The binder covers a surface of acyl-CoA thioesterase made of an exposed β-strand edge, a neighbouring helix and the loops around them. Every structure and outcome here is computed, with binding predicted from a model's rating of the interface rather than measured.

Target: MKKARATFRVRYGETDRMGGVYYANYVAWFEMGRSALMREAGCPYSQLEKDGCILPVVEAYCKYRYPARYDDHLVMETWLTRLSKRDLTFSYRILRDGRVLAEGYTRHIPVDPEGRRICVPSHLFPLLEPYLDISGV

Starting binder: DELEEIRRLVGEESAGLRGASSEELAEIEKKYGIEMDVDEGRVRVKAGTKNPELTNAVFRLAFLRAEAERRRRRRRRRR

A model of the two together, with the target as the first chain:
């Protein structure tokens, strides 16, 4: 199972006066992570939307363990924990020096431009399956 | 307008809960199934919306409320 990786440095504007990261920024970082995964897989969101498939978030979760700090070097790990005709779920882990600062998931449904539910396009399955965590030994 | 309220609460007021009544916030939290566990550091949102901006705003609101509650609990603890 593959994980998409993105690295970034925490910016001053993402921190409070005491140098801690506002936890709400993890939502934006999750979005960055799933966008990177889709690009790496060969199905970037921009192309998917041109093809008439929009993947809005319908459920989101974050467990935050420790704050990130200004100028930290962070790794975003992103993978899939569900991939089906009806929905998909990205999972996320944010790390500093190999330690998990936060983790979470977002669940998405496919819709057309009018907002009607559709199936996940079948051509996505072989592209995304390498990222699917099927652990459950 | 619900979208405008959420945008005002979150995007322009990054420090927390300015500009909304407790009742408005409670109704939004109930509508979107916002669940918080401050001691365990967990936030969940069940937004049934197709609008990514609205979903992101609701998720950011949930984090801001969880962080505010965590700060209130620290101030009330005896040390």
């Amino acid at each position: 199972m593959k994980k998409a990786r993105a690295t970034f440095r925490v910016r001053y504007g993402e921190t409070d006066r005491m140098g801690g990261v506002y936890y709400a920024n993890y939502v934006a970082w999750f979005e960055m992570g799933r966008s990177a995964l889709m690009r790496e897989a060969g199905c970037p969101y921009s192309q998917l939307e041109k093809d008439g498939c929009i993947l809005p978030v319908v459920e989101a979760y974050c467990k935050y363990r420790y704050p990130a700090r200004y100028d930290d070097h962070l790794v975003m790990e992103t993978w899939l924990t569900r991939l089906s005709k009806r929905d998909l779920t990205f999972s996320y882990r944010i790390l500093r020096d190999g330690r998990v600062l936060a983790e979470g998931y977002t669940r998405h449904i496919p819709v057309d431009p009018e907002g009607r539910r559709i199936c996940v396009p079948s051509h996505l399955f072989p592209l995304l399956e390498p990222y699917l965590d099927i652990s459950g030994v | 307008d619900e979208l405008e309220e959420i945008r005002r609460l979150v995007g322009e007021e990054s420090a927390g809960l300015r500009g909304a009544s407790s009742e408005e916030l409670a109704e939004i939290e109930k509508k979107y199934g916002i669940e918080m566990d401050v001691d365990e550091g967990r936030v969940r949102v069940k937004a049934g919306t197709k609008n990514p901006e609205l979903t992101n705003a609701v998720f950011r609101l949930a984090f801001l409320r969880a962080e505010a509650e965590r700060r209130r609990r620290r101030r009330r603890r005896r040390r």

The binder's second strand pairs with the target's strand from Val58 to Tyr64, while its third helix lies against the target's Tyr23, Ala24 and Val27. Below, binder residues are spelled out and target residues take three-letter names. Each round edits the template, the best design so far.

## Round 1

Asparagine 56 to tyrosine alters a third-helix residue with no stable target contact. Computed binding is essentially unchanged, and the template stays. The ring reaches the target's Val27 and Ala28, apparently to little benefit.

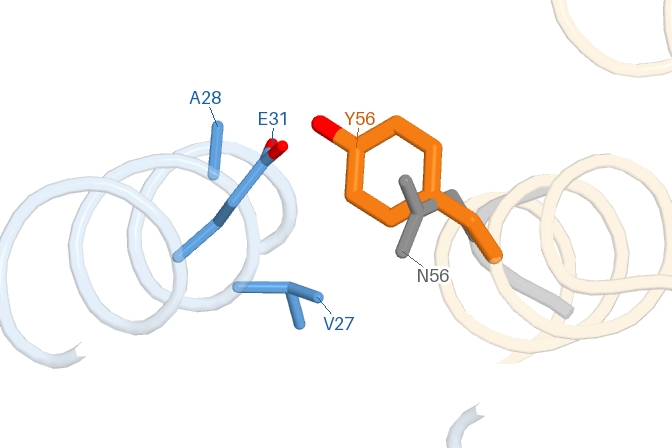
Asparagine 56 to tyrosine, with the old side chain gray, the new one orange and the target's Val27, Ala28 and Glu31 blue. Throughout, dashed lines are the polar contacts of just the one model drawn; a bond that most other predictions lack is treated as absent in the text.

## Round 2

Threonine 55 to phenylalanine replaces a residue that rests on the target's Val57 and hydrogen-bonds to its backbone. Computed binding goes up sharply, and this becomes the template. The ring lies along Val57, Val58, Glu59 and Ala60. Burying this broad stretch of strand probably outweighs the lost hydrogen bond.

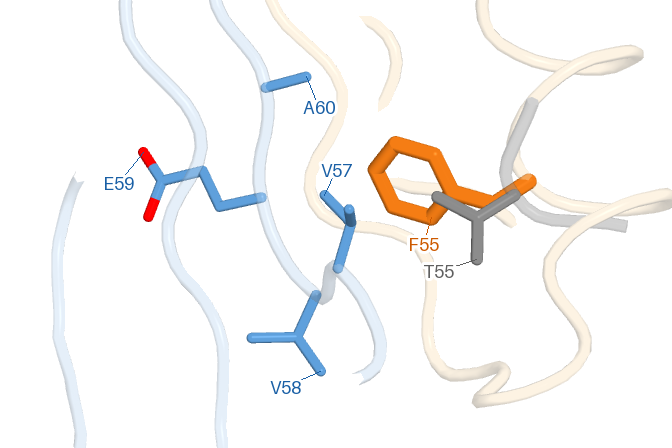
Threonine 55 to phenylalanine, beside the target's Val57 to Ala60.

## Round 3

The edits are glutamate 13 to glutamine, phenylalanine 55 to tyrosine, phenylalanine 59 to proline and arginine 70 to lysine. Position 55 covers the target's strand, 59 contacts Val27 and Ala60, 70 grazes Tyr64, and 13 has no regular partner. The variant scores far below the template and cannot be placed reliably. Proline may both disrupt the helix and remove useful packing.

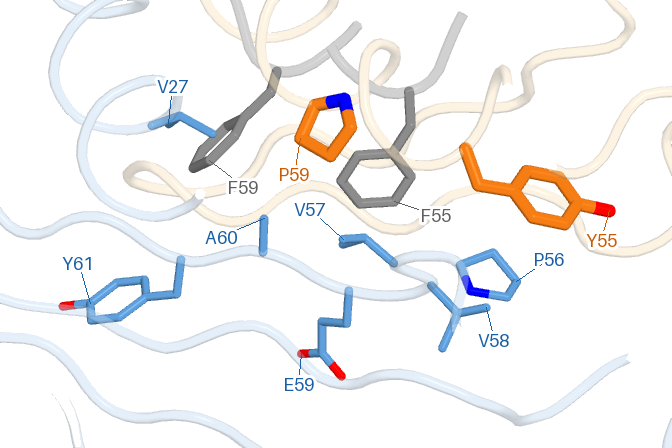
Phenylalanine 59 to proline and phenylalanine 55 to tyrosine, near the target's Val27 and Pro56 to Tyr61.

## Round 4

Glutamate 13 to aspartate, away from the interface, accompanies arginine 42 to valine, arginine 44 to tyrosine and phenylalanine 59 to leucine. Both arginines touch Tyr61; 42 also meets Lys63, while 44 forms a salt bridge with Glu59 and a hydrogen bond with Tyr105. Position 59 sits on Val27 and Ala60.

Computed binding goes down steeply. Valine and leucine keep their neighbours, and tyrosine hydrogen-bonds to Glu59, but the salt bridge and the hydrogen bonds to Tyr61 and Tyr105 disappear. These polar losses may account for part of the decline.

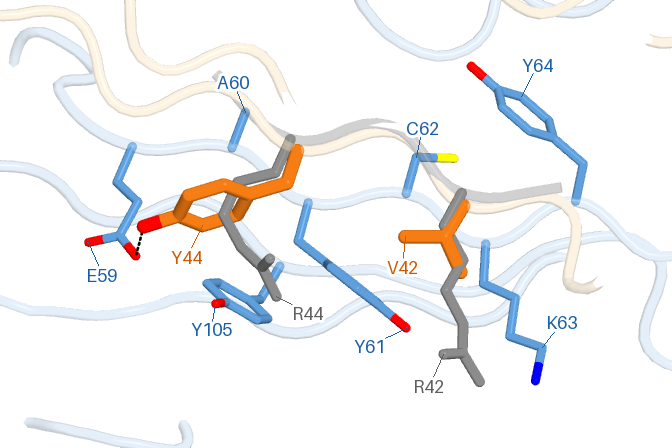
Arginine 44 to tyrosine and arginine 42 to valine, with the target's Glu59, Tyr61, Lys63 and Tyr105.

## Round 5

The binder's strand takes glycine 41 to tryptophan, arginine 42 to valine, valine 43 to tyrosine and arginine 44 to phenylalanine. Positions 41 and 43 pair with the backbone of Tyr64 and Cys62, and the arginines engage Glu59, Tyr61, Lys63 and Tyr105. The result is far inferior by the score, with no dependable pose. So many large rings plausibly obstruct strand pairing.

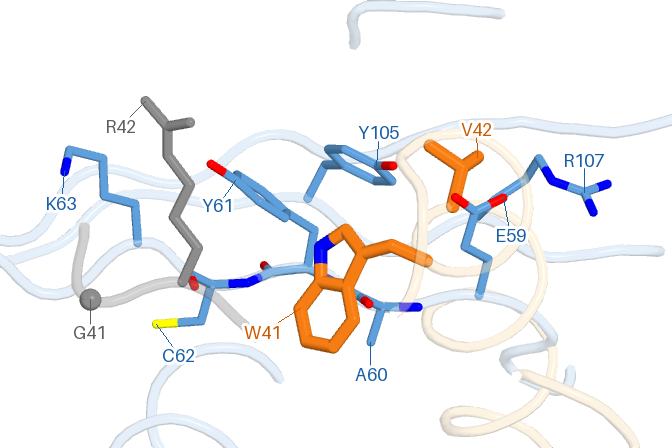
Arginine 42 to valine and glycine 41 to tryptophan, overlaid on the earlier pose near the target's Glu59 to Lys63.

## Round 6

This round combines glycine 41 to leucine, lysine 46 to leucine, phenylalanine 55 to asparagine and arginine 60 to proline. The old residues meet Tyr64, Glu59, the Val57 to Ala60 stretch and Ala24, respectively. Computed binding goes down heavily, and the binder's position becomes uncertain. Losing the ring and putting proline in the helix are both likely costs.

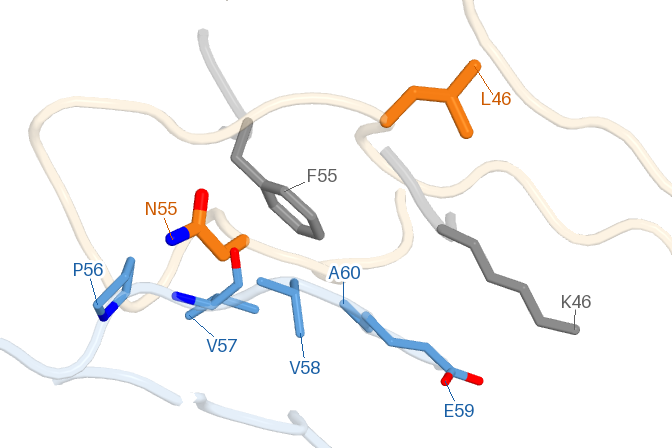
Phenylalanine 55 to asparagine and lysine 46 to leucine, overlaid on the earlier pose beside the target's Pro56 to Ala60.

## Round 7

Glycine 41, valine 45, phenylalanine 59 and phenylalanine 63 all change to leucine. The first two pair with the backbone of Tyr64 and Ala60; 59 contacts Val27 and Ala60, and 63 contacts Tyr23, Tyr26, Cys62 and Tyr64. The design scores well below the template and yields no trustworthy pose. Leucine preserves hydrophobicity, so shape may be the problem, though no single position can be blamed.

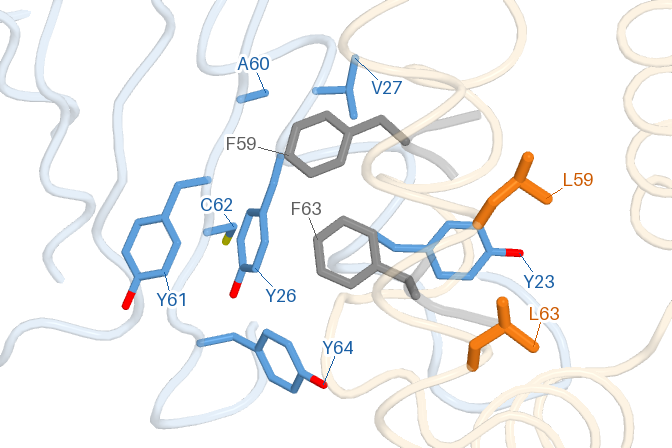
Phenylalanines 63 and 59 to leucine, overlaid on the earlier pose near the target's Tyr23, Val27 and Cys62.

## Round 8

The edits are arginine 44 to glutamine, alanine 47 to leucine, phenylalanine 55 to histidine and arginine 60 to valine. These positions respectively bridge to Glu59, brush Val58, cover Val57 to Ala60 and touch Ala24. By the score the variant is greatly inferior, and its placement is unresolved. Removing the charge at 44 while making 55 more polar may weaken neighbouring anchors together.

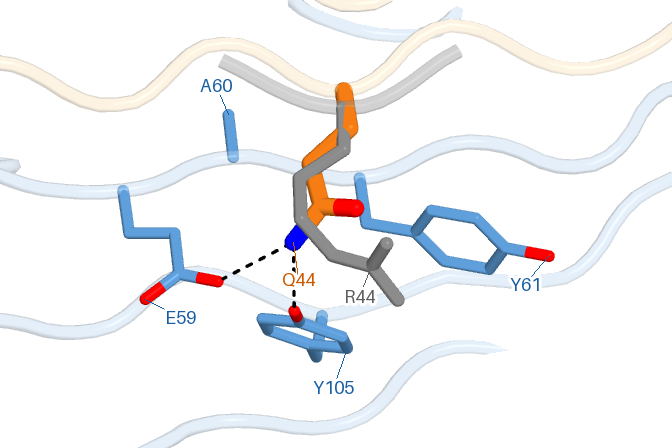
Arginine 44 to glutamine, with the target's Glu59, Ala60, Tyr61 and Tyr105.

## Round 9

Glutamate 40 to aspartate, glycine 41 to valine and arginine 42 to tyrosine alter residues hydrogen-bonded to Lys63, Tyr64 and Tyr61, in that order. Lysine 50 to arginine alters one that meets Pro56, Val111 and the Gly115 backbone. Computed binding goes down a long way. All these hydrogen bonds give way to packing or glancing contact, suggesting that this end of the strand pairing frays.

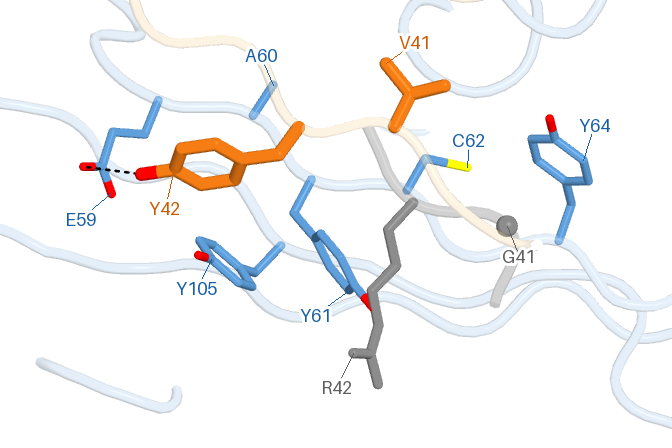
Arginine 42 to tyrosine and glycine 41 to valine, with the old binder overlaid on the new pose near the target's Tyr61 and Tyr64.

## Round 10

Valine 45 to isoleucine and lysine 46 to leucine join phenylalanine 63 to tryptophan and alanine 66 to methionine. The first pair meets Ala60 and Glu59; 63 sits among Tyr23, Tyr26, Cys62 and Tyr64, and 66 skims Tyr64.

The variant scores far below the template. Its strand slips register, with 45 pairing to Val58 and 43 to Ala60, while 41 releases Tyr64. Tryptophan lies against Val27, Ala60 and Cys62, and its bulk may help displace the binder.

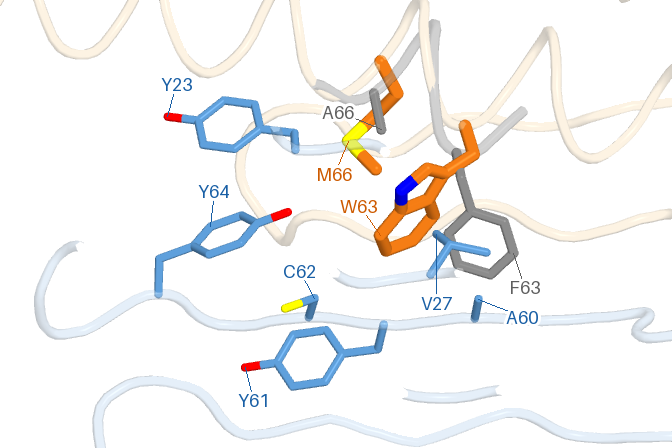
Phenylalanine 63 to tryptophan and alanine 66 to methionine, with the old binder overlaid on the new pose near the target's Tyr23, Val27 and Cys62.

## Round 11

The edits are glutamate 13 to glutamine, valine 43 to isoleucine, phenylalanine 59 to tyrosine and arginine 60 to isoleucine. Position 13 has no lasting contact, 43 pairs with Cys62, 59 touches Val27 and Ala60, and 60 touches Ala24. Computed binding goes down markedly. Those contacts survive and isoleucine 43 adds Tyr64, so the cause is unclear, although a hydroxyl at 59 may suit its nonpolar surroundings poorly.

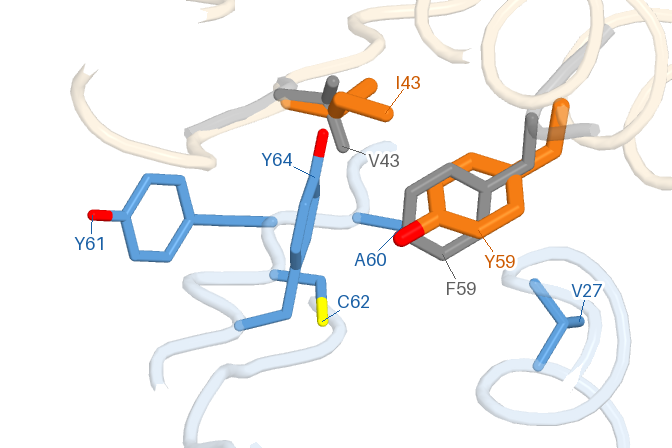
Phenylalanine 59 to tyrosine and valine 43 to isoleucine, near the target's Val27, Ala60, Cys62 and Tyr64.

## Round 12

Arginine 60 to histidine changes a helix residue resting on Ala24. The variant is inferior by the score. Histidine still touches Ala24; elsewhere, asparagine 56 leaves Val27 and lysine 50 gains Ile109. Arginine's length or charge may matter, but the contacts do not settle it.

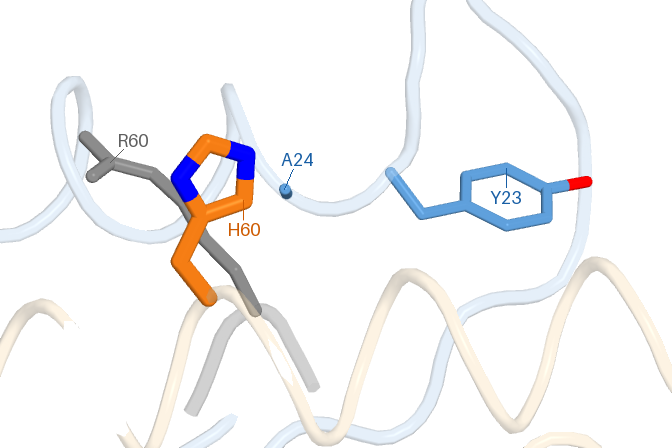
Arginine 60 to histidine, beside the target's Tyr23 and Ala24.

## Round 13

This round makes alanine 47 to leucine, phenylalanine 55 to glutamate, phenylalanine 59 to tyrosine and leucine 64 to valine. Position 47 grazes Val58, the rings cover Val57 to Ala60 and Val27, and 64 lacks a consistent partner. Computed binding goes down sharply. Leucine 47 engages Val58 and tyrosine keeps its neighbours, but glutamate only brushes Val57. Uncovering the target's strand is a likely cost.

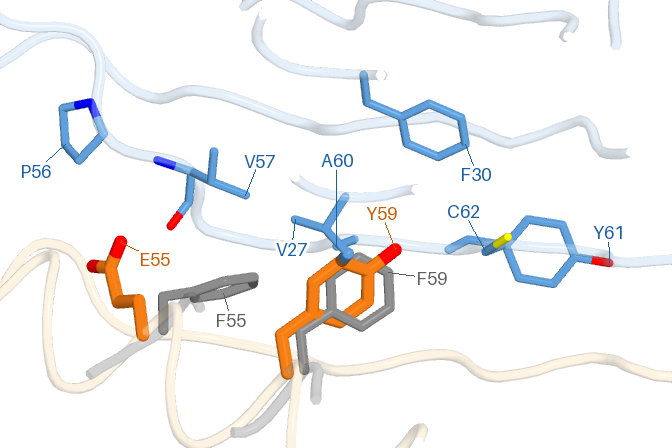
Phenylalanine 59 to tyrosine and phenylalanine 55 to glutamate, near the target's Val27, Val57 and Ala60.

## Round 14

Glutamate 13 to leucine, outside the interface, comes with valine 43 to isoleucine, lysine 46 to histidine and phenylalanine 55 to valine. The latter positions meet Cys62, Glu59 and Val57 to Ala60, respectively. The design scores below the template. Positions 43 and 46 keep their partners and 43 adds Tyr64, but valine 55 reaches only Val57. Hydrophobicity without the ring's reach seems insufficient.

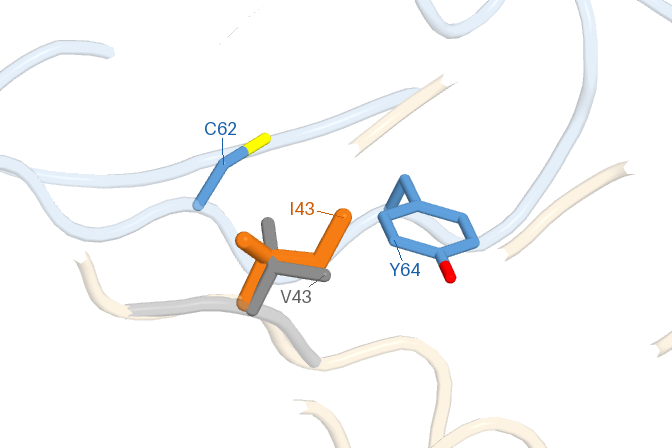
Valine 43 to isoleucine, with the target's Cys62 and Tyr64.

## Round 15

The edits are glutamate 40 to leucine, lysine 46 to valine, phenylalanine 55 to glutamine and phenylalanine 63 to arginine. The first two touch Lys63 and Glu59, while the rings cover Val57 to Ala60 and the patch around Tyr23 and Cys62. The variant is much inferior by the score, without a credible pose. Polar replacements for both rings probably remove too much hydrophobic packing.

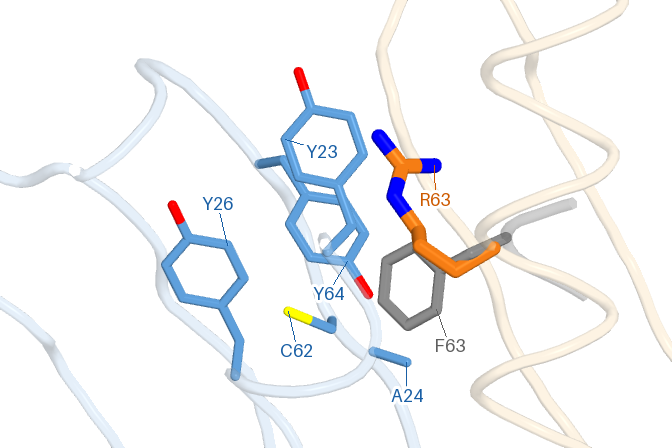
Phenylalanine 63 to arginine, among the target's Tyr23, Tyr26, Cys62 and Tyr64.

## Round 16

Serine 14 to arginine and glutamate 67 to glutamine alter residues without stable contacts. Arginine 42 to glutamate alters one bonded to Tyr61 and close to the like-charged Lys63, and phenylalanine 63 to leucine one among Tyr23, Tyr26, Cys62 and Tyr64.

Computed binding goes up greatly, and all four edits enter the template. Glutamate 42 keeps the Tyr61 bond and forms a salt bridge with Lys63. Leucine 63 fits against Tyr23, Ala24 and Cys62. Glutamine 67 hydrogen-bonds to the backbone of Val21 and Tyr23, arginine 14 to that of Gly13, and both lean on Tyr22. Relieved repulsion and a wider interface probably contribute, but their shares cannot be separated.

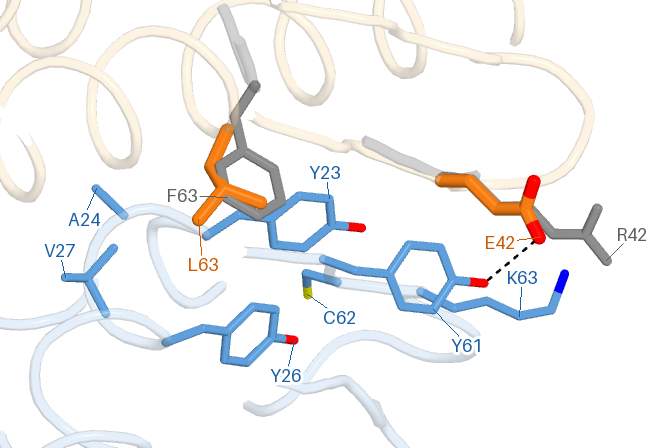
Phenylalanine 63 to leucine and arginine 42 to glutamate, near the target's Tyr23, Ala24, Tyr61 and Lys63.

## Round 17

Arginine 14 to serine, leucine 63 to phenylalanine and glutamine 67 to glutamate revert the residues just described around Gly13, Tyr22 and Tyr23. Phenylalanine 55 to asparagine changes the ring over Val57 to Ala60.

The variant scores far below the template. Serine makes no regular contact, phenylalanine 63 meets Val27 and Cys62, and asparagine only hydrogen-bonds to the Val57 backbone. Glutamate 67 loses the Val21 bond and approaches the negative Asp16. Both repulsion and reduced packing are plausible causes.

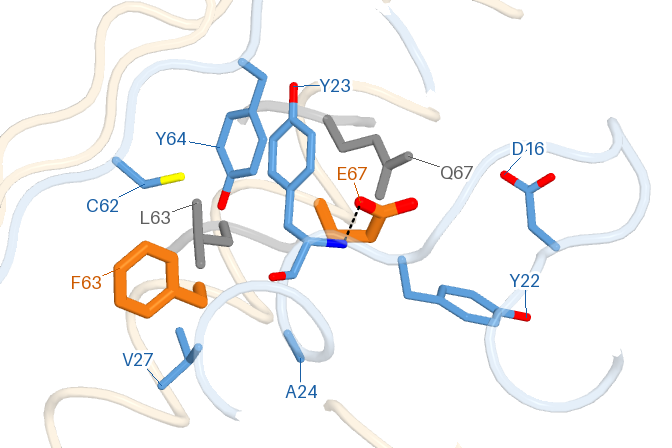
Leucine 63 to phenylalanine and glutamine 67 to glutamate, near the target's Asp16, Tyr22, Tyr23 and Cys62.

## Round 18

Leucine 17 to arginine and arginine 79 to glutamine alter loop residues off the interface. Lysine 46 to alanine and alanine 66 to leucine alter residues touching Glu59 and Tyr64, respectively.

The design is superior by the score and becomes the template. Leucine 66 spans Tyr23 and Tyr64, while alanine 46 merely grazes Val58. The salt bridge to Lys63 passes from glutamate 42 to glutamate 40. Fuller packing against the tyrosines is a reasonable explanation, though untested alone.

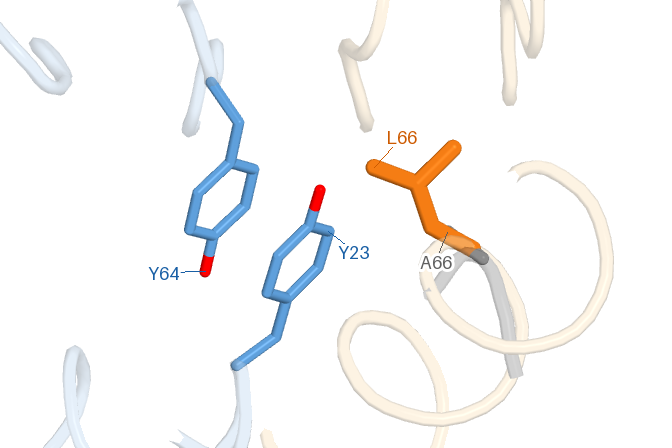
Alanine 66 to leucine, with the target's Tyr23 and Tyr64.

## Round 19

The edits are valine 45 to isoleucine, leucine 63 to arginine, arginine 71 to leucine and arginine 74 to lysine. Position 45 pairs with Ala60, 63 contacts Tyr23, Ala24 and Tyr64, 71 bridges to Asp16, and 74 has no fixed partner.

Computed binding goes down steeply. Isoleucine keeps its pairing and leucine 71 touches Met18. Arginine 63 takes over the Asp16 salt bridge but abandons Tyr23 and Ala24, and arginine 14 loses Gly13. The relocated bridge apparently cannot make up for these losses.

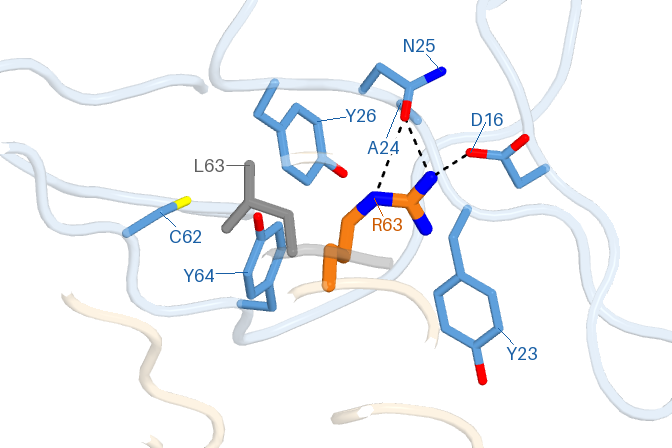
Leucine 63 to arginine, near the target's Asp16, Tyr23, Ala24 and Tyr64.

## What the target wants

The best design comes from round 18 and carries the edits of rounds 2, 16 and 18. It scores far above the start, with a confidently predicted interface.

Final binder: DELEEIRRLVGEERAGRRGASSEELAEIEKKYGIEMDVDEGEVRVAAGTKNPELFNAVFRLALLRLQAERRRRRRRRRQ

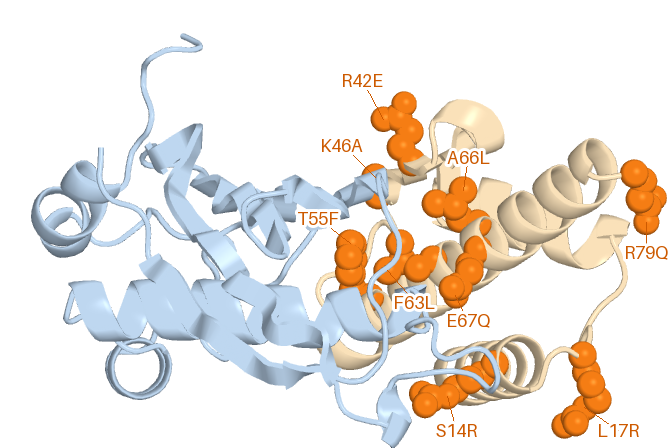
The final complex, with the target pale blue, the binder pale orange and side chains that differ from the start as orange spheres.

The predictions favor a binder strand that pairs in register with Ala60, Cys62 and Tyr64 through valine 45, valine 43 and glycine 41. Its charges complement the target's: arginine 44 faces Glu59, and glutamates 40 and 42 lie by Lys63.

On the helix, the clearest preference is phenylalanine 55 over Val57 to Ala60, the only gain isolated by a single edit. Arginine at 60 also scores above histidine alone. Evidence from combined edits favors phenylalanine 59 against Val27 and Ala60, and leucines 63 and 66 against Tyr23 and Tyr64. At the rim, glutamine 67, arginine 14 and lysine 50 bond to target backbone, and arginine 71 pairs with Asp16.

The predictions disfavor designs with small or polar residues at 55, arginine or tryptophan at 63, proline within the helix, side chains at 41, or like charges facing Lys63 and Asp16, although these features were all judged alongside other edits.